Reshaping a nanobody against a YtzC family protein

The target is a YtzC family protein from Bacillaceae, possibly a single domain of it. The site is a helical surface that mixes acidic, polar and hydrophobic side chains, and the binder is a 113-residue nanobody.

Target sequence: MVATRESVDNIIQQANQCIENAEEQLDISNRNGYEINSEYSNVQRELANVENEIRKLMDSASHQQRDQLHRIHLVVTNYMNDMVLDHIQLNKYE

Starting nanobody: QVQLQESGGGLVQPGGSLRLSCAASGTGARLFNAGWYRQAPGKERELVASIIGKRYTDYAESVEGRFTISRDNVKNTLYLQMNSLKPEDTAMYYCRDDSTGSWGQGTQVTVSS

Folding the sequences together gives this model.
Amino acid sequence: MVATRESVDNIIQQANQCIENAEEQLDISNRNGYEINSEYSNVQRELANVENEIRKLMDSASHQQRDQLHRIHLVVTNYMNDMVLDHIQLNKYE
Amino acid sequence: QVQLQESGGGLVQPGGSLRLSCAASGTGARLFNAGWYRQAPGKERELVASIIGKRYTDYAESVEGRFTISRDNVKNTLYLQMNSLKPEDTAMYYCRDDSTGSWGQGTQVTVSS
Repeated sequence: MVATRESVDNIIQQANQCIENAEEQLDISNRNGYEINSEYSNVQRELANVENEIRKLMDSASHQQRDQLHRIHLVVTNYMNDMVLDHIQLNKYE
Repeated sequence: QVQLQESGGGLVQPGGSLRLSCAASGTGARLFNAGWYRQAPGKERELVASIIGKRYTDYAESVEGRFTISRDNVKNTLYLQMNSLKPEDTAMYYCRDDSTGSWGQGTQVTVSS
């Protein structure tokens, strides 16, 4: 199945929102020393869902759309890793 | 409605430097997911550099190490610092907000050997 322009646009918008939410939660954690709470965990789940949808769409995307999806996929994956508490770098990411 | 205005292009000698600017205006203009693209005559438009969020950047292999993308979130302005320019960098350079699909009108960069 070929990815539609609408489906690619939608997932990019969702990914941008998840990335922004992740940046916000990481800033809050860094600033306040907060333990993981329900909002932090919600963003982790959102990132995972978006990552999965991006992977599905890349298989059917045009070359230009695939490059766009690939770039944002890498960023989503990096935030997923950064938000794992056992990674020492969570509070140093600035 | 987001509007993008590029500036900073011009004529420069090989090895020279230029800094391109892309000012975003309009309600909600943010350049969160944005990039610089270029198109030489008779060629396809190609991605030069992109930025997503606070720290994630990517570059075309042909410009890596020579070009730097950055964003000023207060001014809603995207930058491309271009060093060690080569004749093959000659192109029309376009700013794009990759979240909205909006393009600027472009700024010409000419590297004359």

Numbering runs sequentially along each chain and follows no antibody scheme. However plausible they look, all structures and binding effects here are computed, not measured. Each step mutates the current lead, the best nanobody so far, and is compared with it.

Problem 1. What happens when Asn33 in CDR1 changes to Arg and Ser50 in CDR2 to Lys?

Solution. The modelled interface deteriorates sharply. Asn33 only grazes the target's Ile12, Asn16 and Ile72, and Ser50 its Arg71; the variant cannot be placed reliably. Long, positive side chains may be ill suited to partly hydrophobic surroundings beside an arginine. The starting design remains the lead.

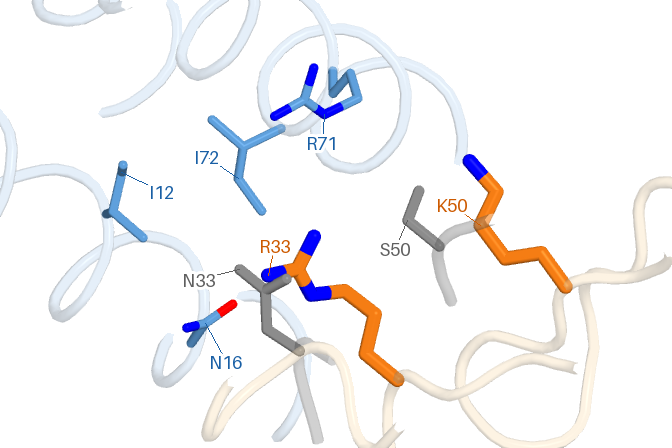
Asn33 to Arg and Ser50 to Lys near the target's Ile12, Asn16, Arg71 and Ile72, with old side chains gray, new ones orange and target residues blue. Each close-up shows one of several predicted models, with close polar atoms joined by dashes; the text counts only contacts that most of the models share.

Problem 2. How does CDR2 respond to Ile52 to Phe with Tyr56 to Asp?

Solution. The pair is predicted to impair binding severely and is dropped. Both original residues rest against the target's Val75, while Tyr56 also meets Asn78 and Tyr79 and hydrogen-bonds to Asp82. No dependable pose survives. Aspartate would replace a ring with negative charge near Asp82, and phenylalanine may crowd Val75.

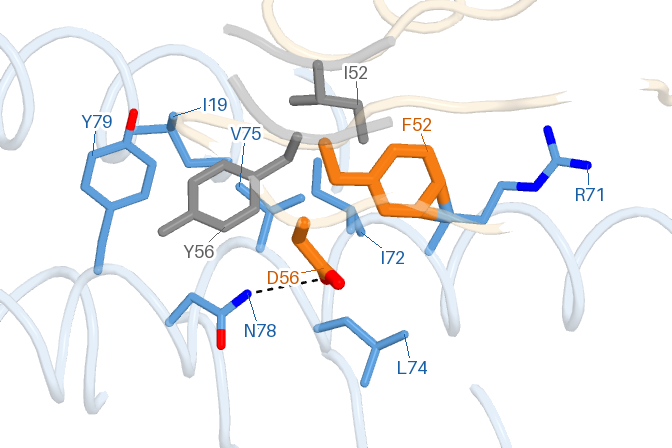
Ile52 to Phe and Tyr56 to Asp near the target's Ile72, Val75, Asn78 and Tyr79.

Problem 3. What follows from Lys54 to Arg in CDR2 and Thr100 to Gly in CDR3?

Solution. The modelled interface improves, and this variant becomes the current lead. Lys54 lies against the target's Glu23, hydrogen-bonds to it through the binder backbone and forms a salt bridge with Asp27. Arginine keeps all this, adding a salt bridge to Glu23 and a hydrogen bond to its backbone. Thr100 has no stable contact, and glycine merely brushes the target's Arg5. Arginine's broad charged group is the likelier cause, though neither mutation is tested alone.

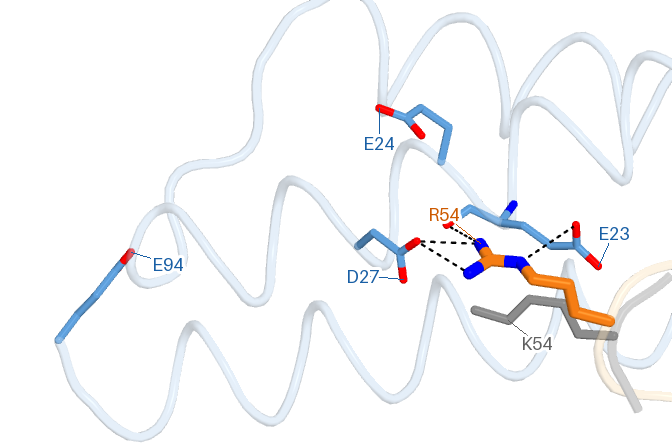
Lys54 to Arg beside the target's Glu23, Glu24 and Asp27.

Problem 4. What is the effect of Phe32 to Thr in CDR1 with Gly53 to Lys in CDR2?

Solution. The combination is computed to be highly unfavorable and is discarded. Phe32 covers the target's Asn16, Ile19 and Glu20, and Gly53 just reaches Glu23; the variant's placement is uncertain. Threonine probably covers too little surface, and lysine may not fit where there was no side chain.

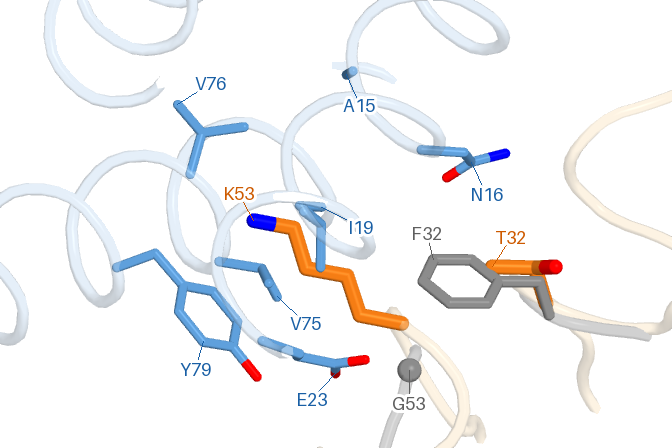
Phe32 to Thr and Gly53 to Lys, overlaid on the earlier pose near the target's Asn16, Ile19 and Glu23.

Problem 5. Within CDR1, what do Arg30 to Lys and Phe32 to Asn do?

Solution. They are predicted to impair binding greatly, so the lead stands. Arg30 forms a salt bridge with the target's Glu20, next to the patch under Phe32, and the variant finds no convincing pose. Since lysine preserves the charge, loss of the ring is the stronger suspect.

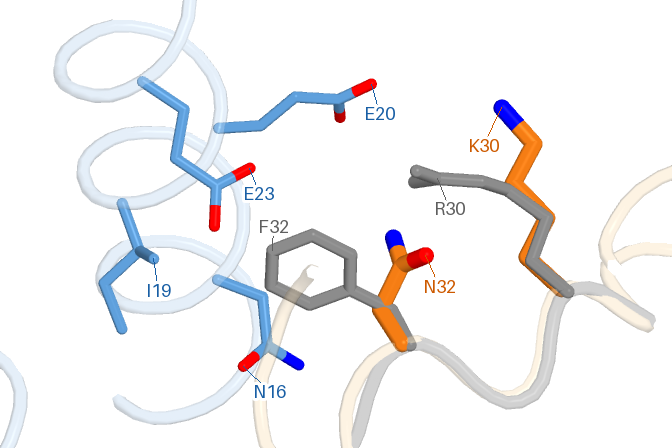
Arg30 to Lys and Phe32 to Asn, overlaid on the earlier pose near the target's Asn16, Ile19 and Glu20.

Problem 6. What does Tyr56 to Phe do in CDR2?

Solution. Predicted binding is essentially unchanged, and the lead keeps tyrosine. Either ring lies against the target's Val75, Asn78 and Tyr79, and in this lead Tyr56 no longer bonds to Asp82, so its hydroxyl seems dispensable. Elsewhere, the binder's Asn33 and Ser99 gain contacts, while Arg54 loses its salt bridge to the target's Asp27 and Asp98 its backbone bond to Gln68.

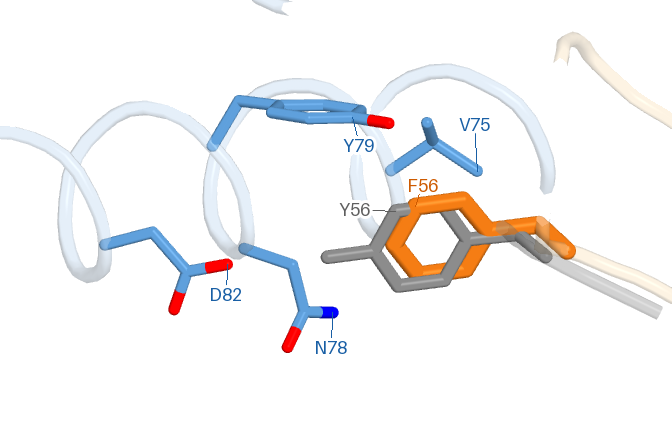
Tyr56 to Phe beside the target's Val75, Asn78, Tyr79 and Asp82.

Problem 7. How does the nanobody fare with Phe32 to Tyr in CDR1 and Ser99 to Glu in CDR3?

Solution. The modelled interface deteriorates badly, and neither mutation is kept. Phe32 and Ser99 both meet the target's Asn16, the serine through a hydrogen bond; afterwards the complex cannot be modelled with confidence. The added hydroxyl may lack room, or glutamate may be too long to replace serine.

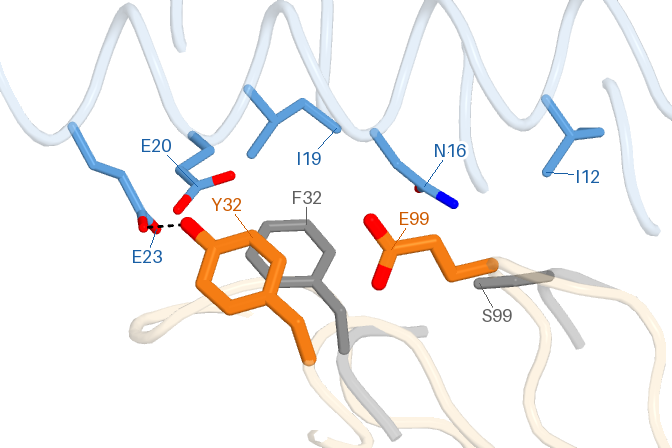
Phe32 to Tyr and Ser99 to Glu near the target's Ile12, Asn16, Ile19 and Glu20.

Problem 8. In CDR3, what comes of Arg96 to Gln with Asp98 to Lys?

Solution. The pair is computed to be unfavorable and is set aside. Glutamine makes no lasting contact but removes the positive charge that Arg96 holds near the target's Arg71. Lysine, however, brings another, sacrificing Asp98's salt bridge to Arg71 and backbone hydrogen bond to Gln68. The binder's Tyr37 also loses its bond to Arg71, and Arg55 its packing against Tyr79. The charge reversal probably outweighs any relief.

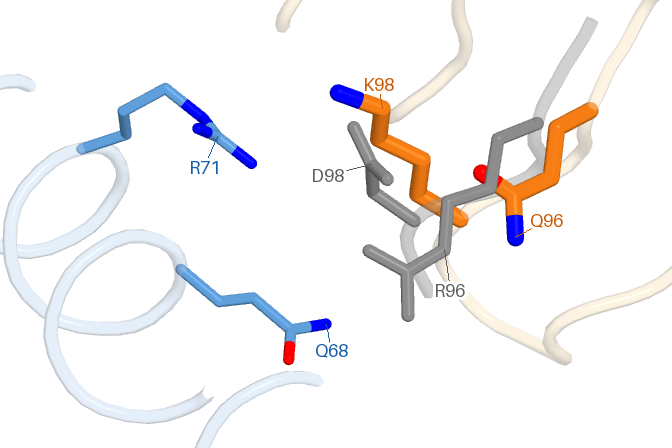
Arg96 to Gln and Asp98 to Lys near the target's Gln68 and Arg71.

Problem 9. What results from Arg30 to Tyr in CDR1 and Tyr56 to Leu in CDR2?

Solution. Predicted binding is heavily impaired, leaving the lead in place. No trustworthy pose emerges. Tyrosine cannot reproduce Arg30's salt bridge to the target's Glu20, and leucine lacks the flat face Tyr56 presents to Val75, Asn78 and Tyr79. Either loss could be responsible.

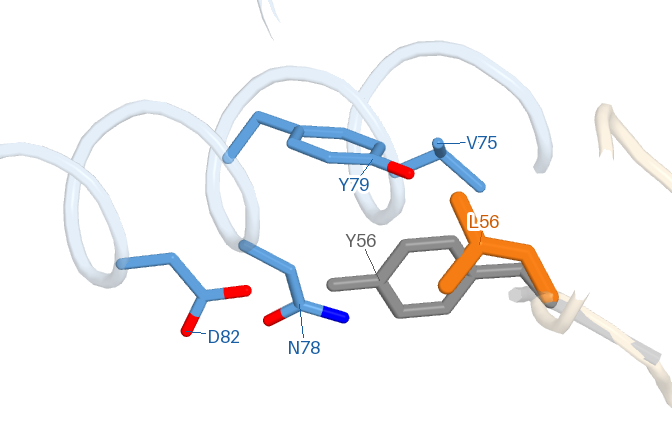
Tyr56 to Leu, overlaid on the earlier pose near the target's Val75, Asn78 and Tyr79.

Problem 10. What happens with Arg55 to Leu in CDR2?

Solution. The mutation is computed to be about neutral and is not adopted. Arg55 leans against the target's Tyr79 and forms a salt bridge with Asp82, whereas leucine only skims Glu23 and Tyr79. The binder's Arg54 also loses its bond to the Glu23 backbone. The contacts do not explain why these losses cost so little.

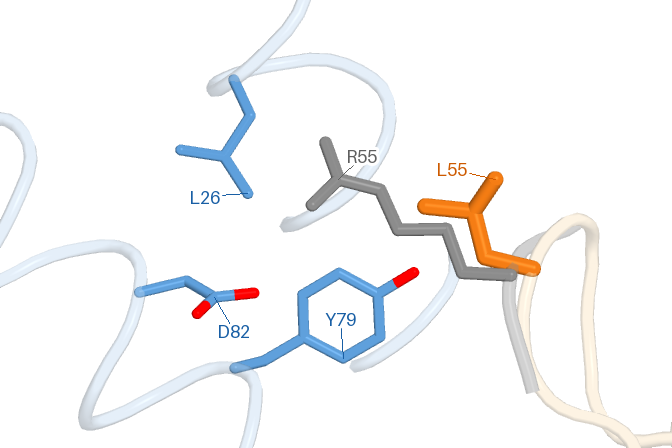
Arg55 to Leu near the target's Leu26, Tyr79 and Asp82.

Problem 11. How do Ile52 to Leu and Arg55 to Lys affect CDR2?

Solution. The modelled interface deteriorates drastically, and the lead is retained. Ile52 nestles against the target's Ile72 and Val75, with Arg55 at Tyr79 and Asp82; the variant has no reliable placement. Because position 55 tolerates even leucine, the altered branching at position 52 is the likelier, though unproven, cause.

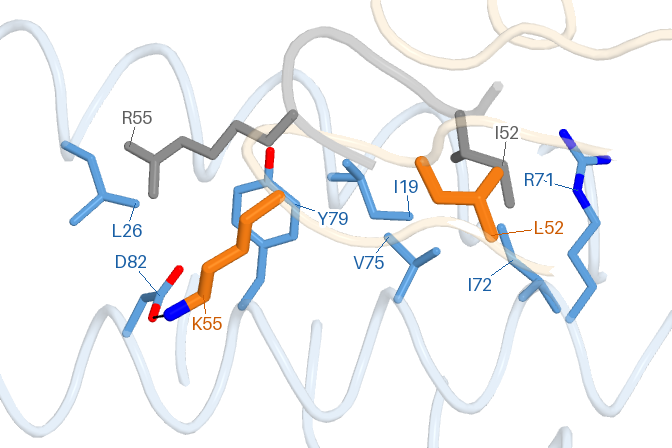
Ile52 to Leu and Arg55 to Lys near the target's Ile72, Val75, Tyr79 and Asp82.

Problem 12. What about Arg55 to Ile in CDR2?

Solution. Predicted binding stays about level, so arginine remains. Isoleucine gives up the salt bridge to the target's Asp82 and scarcely reaches Tyr79. The binder's Phe32 and Asn33 gain packing against Glu23 and Asn16 respectively, while its Asp98 loses the salt bridge to Arg71. These shifts may roughly cancel.

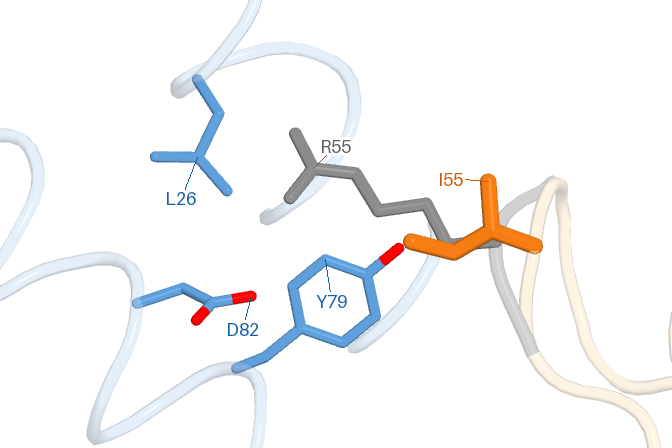
Arg55 to Ile near the target's Leu26, Tyr79 and Asp82.

Problem 13. What is the outcome of Arg30 to Asn in CDR1 with Arg54 to Leu in CDR2?

Solution. The pair is computed to be strongly unfavorable and is rejected. Arg30 pairs with the target's Glu20, and Arg54 with Glu23 and Asp27; the variant lacks a credible pose. Neutral replacements presumably leave this acidic stretch without its charge partners.

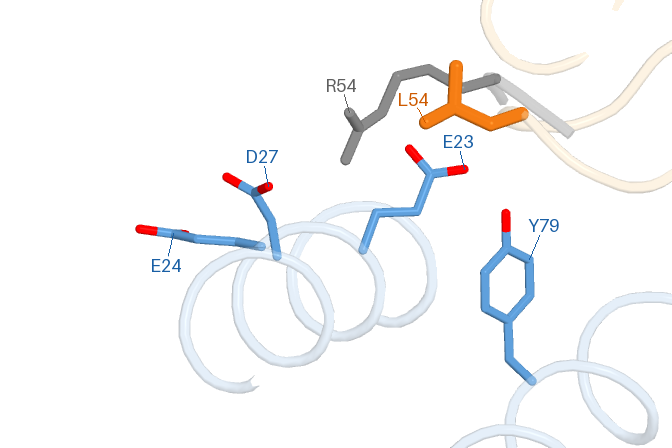
Arg54 to Leu near the target's Glu23, Glu24 and Asp27.

Problem 14. What do Phe32 to Tyr in CDR1 and Tyr56 to Trp in CDR2 do together?

Solution. The modelled interface deteriorates steeply, and the lead is unchanged. The original rings fit against the target's Ile19 and Val75 respectively, but with larger ones the pose becomes doubtful. Crowding is plausible at either position. Tyr32 also features in step 7, though never alone.

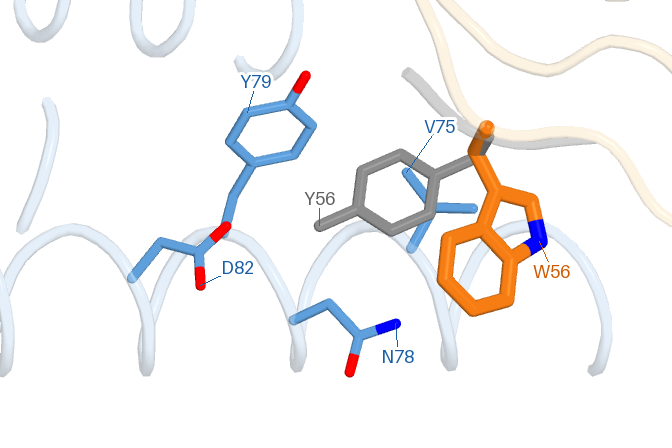
Tyr56 to Trp, overlaid on the earlier pose near the target's Val75, Asn78 and Tyr79.

Problem 15. What is the effect of Asn33 to Phe in CDR1?

Solution. It is predicted to improve binding and joins the current lead. In the preceding lead, Asn33 hydrogen-bonds to the target's Asn16. Phenylalanine trades that bond for packing against Ile12, Gln68, Arg71 and Ile72. An uncharged ring probably buries the isoleucines' hydrophobic surface, which asparagine leaves underused and the arginine of step 1 would suit poorly.

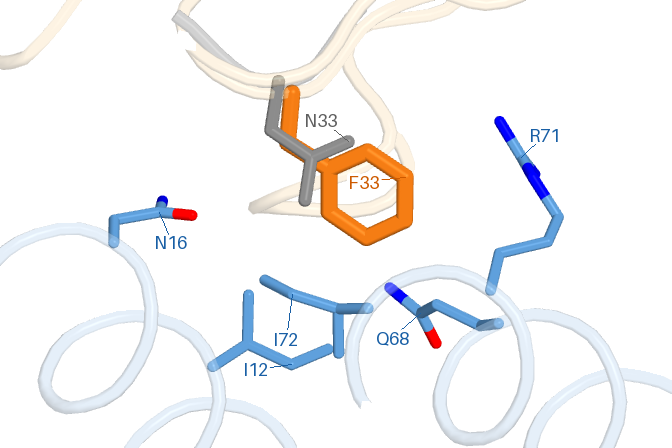
Asn33 to Phe among the target's Ile12, Gln68, Arg71 and Ile72.

Problem 16. How does Arg54 to Tyr in CDR2 fare?

Solution. The mutation is computed to be very unfavorable, so Arg54 stays. Its salt bridges to the target's Glu23 and Asp27 are beyond tyrosine's chemistry, and no well-defined pose remains. This single mutation, consistent with step 13, suggests that position 54 needs positive charge.

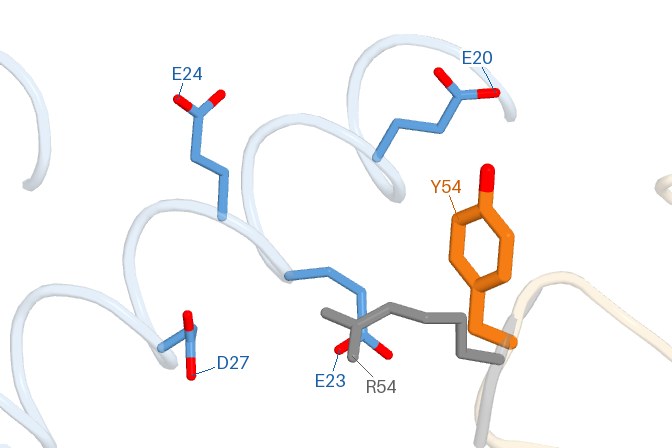
Arg54 to Tyr near the target's Glu20, Glu23 and Asp27.

Problem 17. In CDR3, what follows from Arg96 to Leu with Asp98 to Glu?

Solution. The modelled interface improves, and both mutations enter the current lead. Leucine has no persistent contact but removes Arg96's positive charge near the target's Arg71. Glutamate retains Asp98's salt bridge to Arg71 and backbone bond to Gln68, and adds a side-chain hydrogen bond to Gln68. Less repulsion and longer reach may both help; their shares cannot be separated.

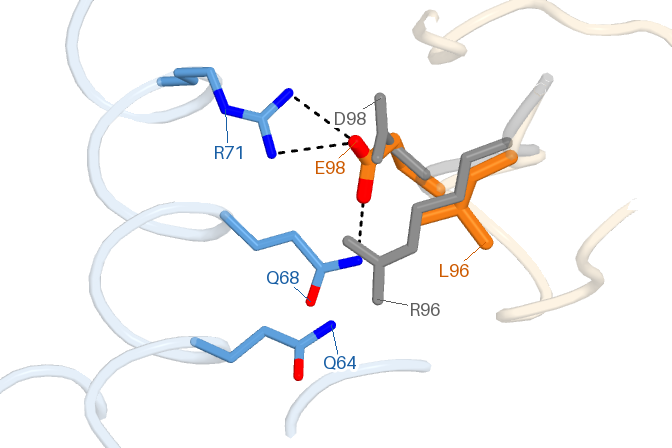
Arg96 to Leu and Asp98 to Glu near the target's Gln68 and Arg71.

Problem 18. What does Arg55 to Gln do in CDR2?

Solution. Predicted binding hardly changes, and the lead keeps arginine. Glutamine exchanges the packing against the target's Tyr79 and the salt bridge to Asp82 for a hydrogen bond to Tyr79. As with leucine and isoleucine, that salt bridge appears expendable.

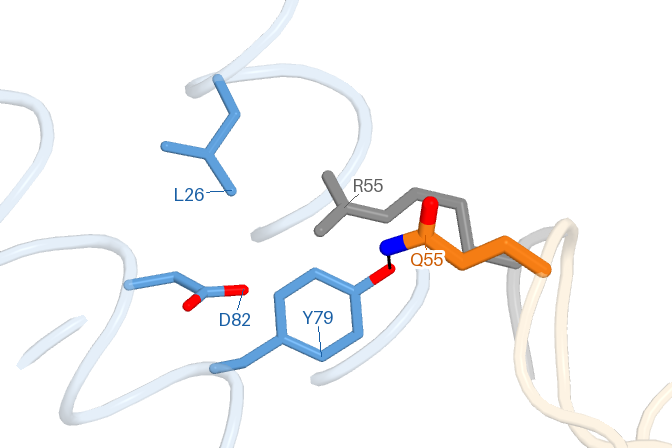
Arg55 to Gln near the target's Leu26, Tyr79 and Asp82.

The best design overall comes from step 17 and carries Asn33 to Phe, Lys54 to Arg, Arg96 to Leu, Asp98 to Glu and Thr100 to Gly. It is predicted to bind far better than the starting nanobody, with a confidently modelled interface.

Final nanobody: QVQLQESGGGLVQPGGSLRLSCAASGTGARLFFAGWYRQAPGKERELVASIIGRRYTDYAESVEGRFTISRDNVKNTLYLQMNSLKPEDTAMYYCLDESGGSWGQGTQVTVSS

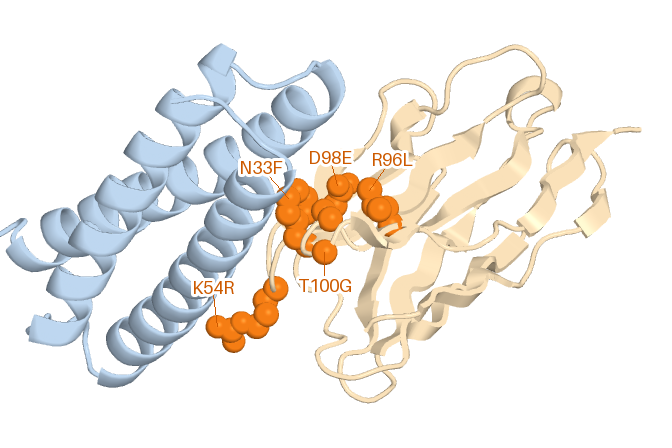
The whole final complex, with the target pale blue, the binder pale orange and side chains that differ from the start as orange spheres.

Against this target, the predictions favor close hydrophobic packing flanked by matched charges. The packing comes from the binder's Phe32 over the target's Ile19, Phe33 against Ile12 and Ile72, Ile52 against Ile72 and Val75, and Tyr or Phe at position 56 against Val75, Asn78 and Tyr79. The target's acidic Glu20, Glu23 and Asp27 are best met by positive side chains, with arginine at binder positions 30 and 54. Its Arg71, which also contacts the binder's Tyr37, Leu47 and Ser50, favors an acid at position 98 and apparently a neutral residue at 96. The binder's Ser99 supplies a hydrogen bond to the target's Asn16, while position 55 is permissive.

The predictions argue against removing the charge at binder position 54, adding positive charge near the target's Arg71, and reshaping the side chains at binder positions 32, 52 and 56 beyond Tyr56 to Phe. The last two warnings rest on paired mutations, so individual blame remains uncertain.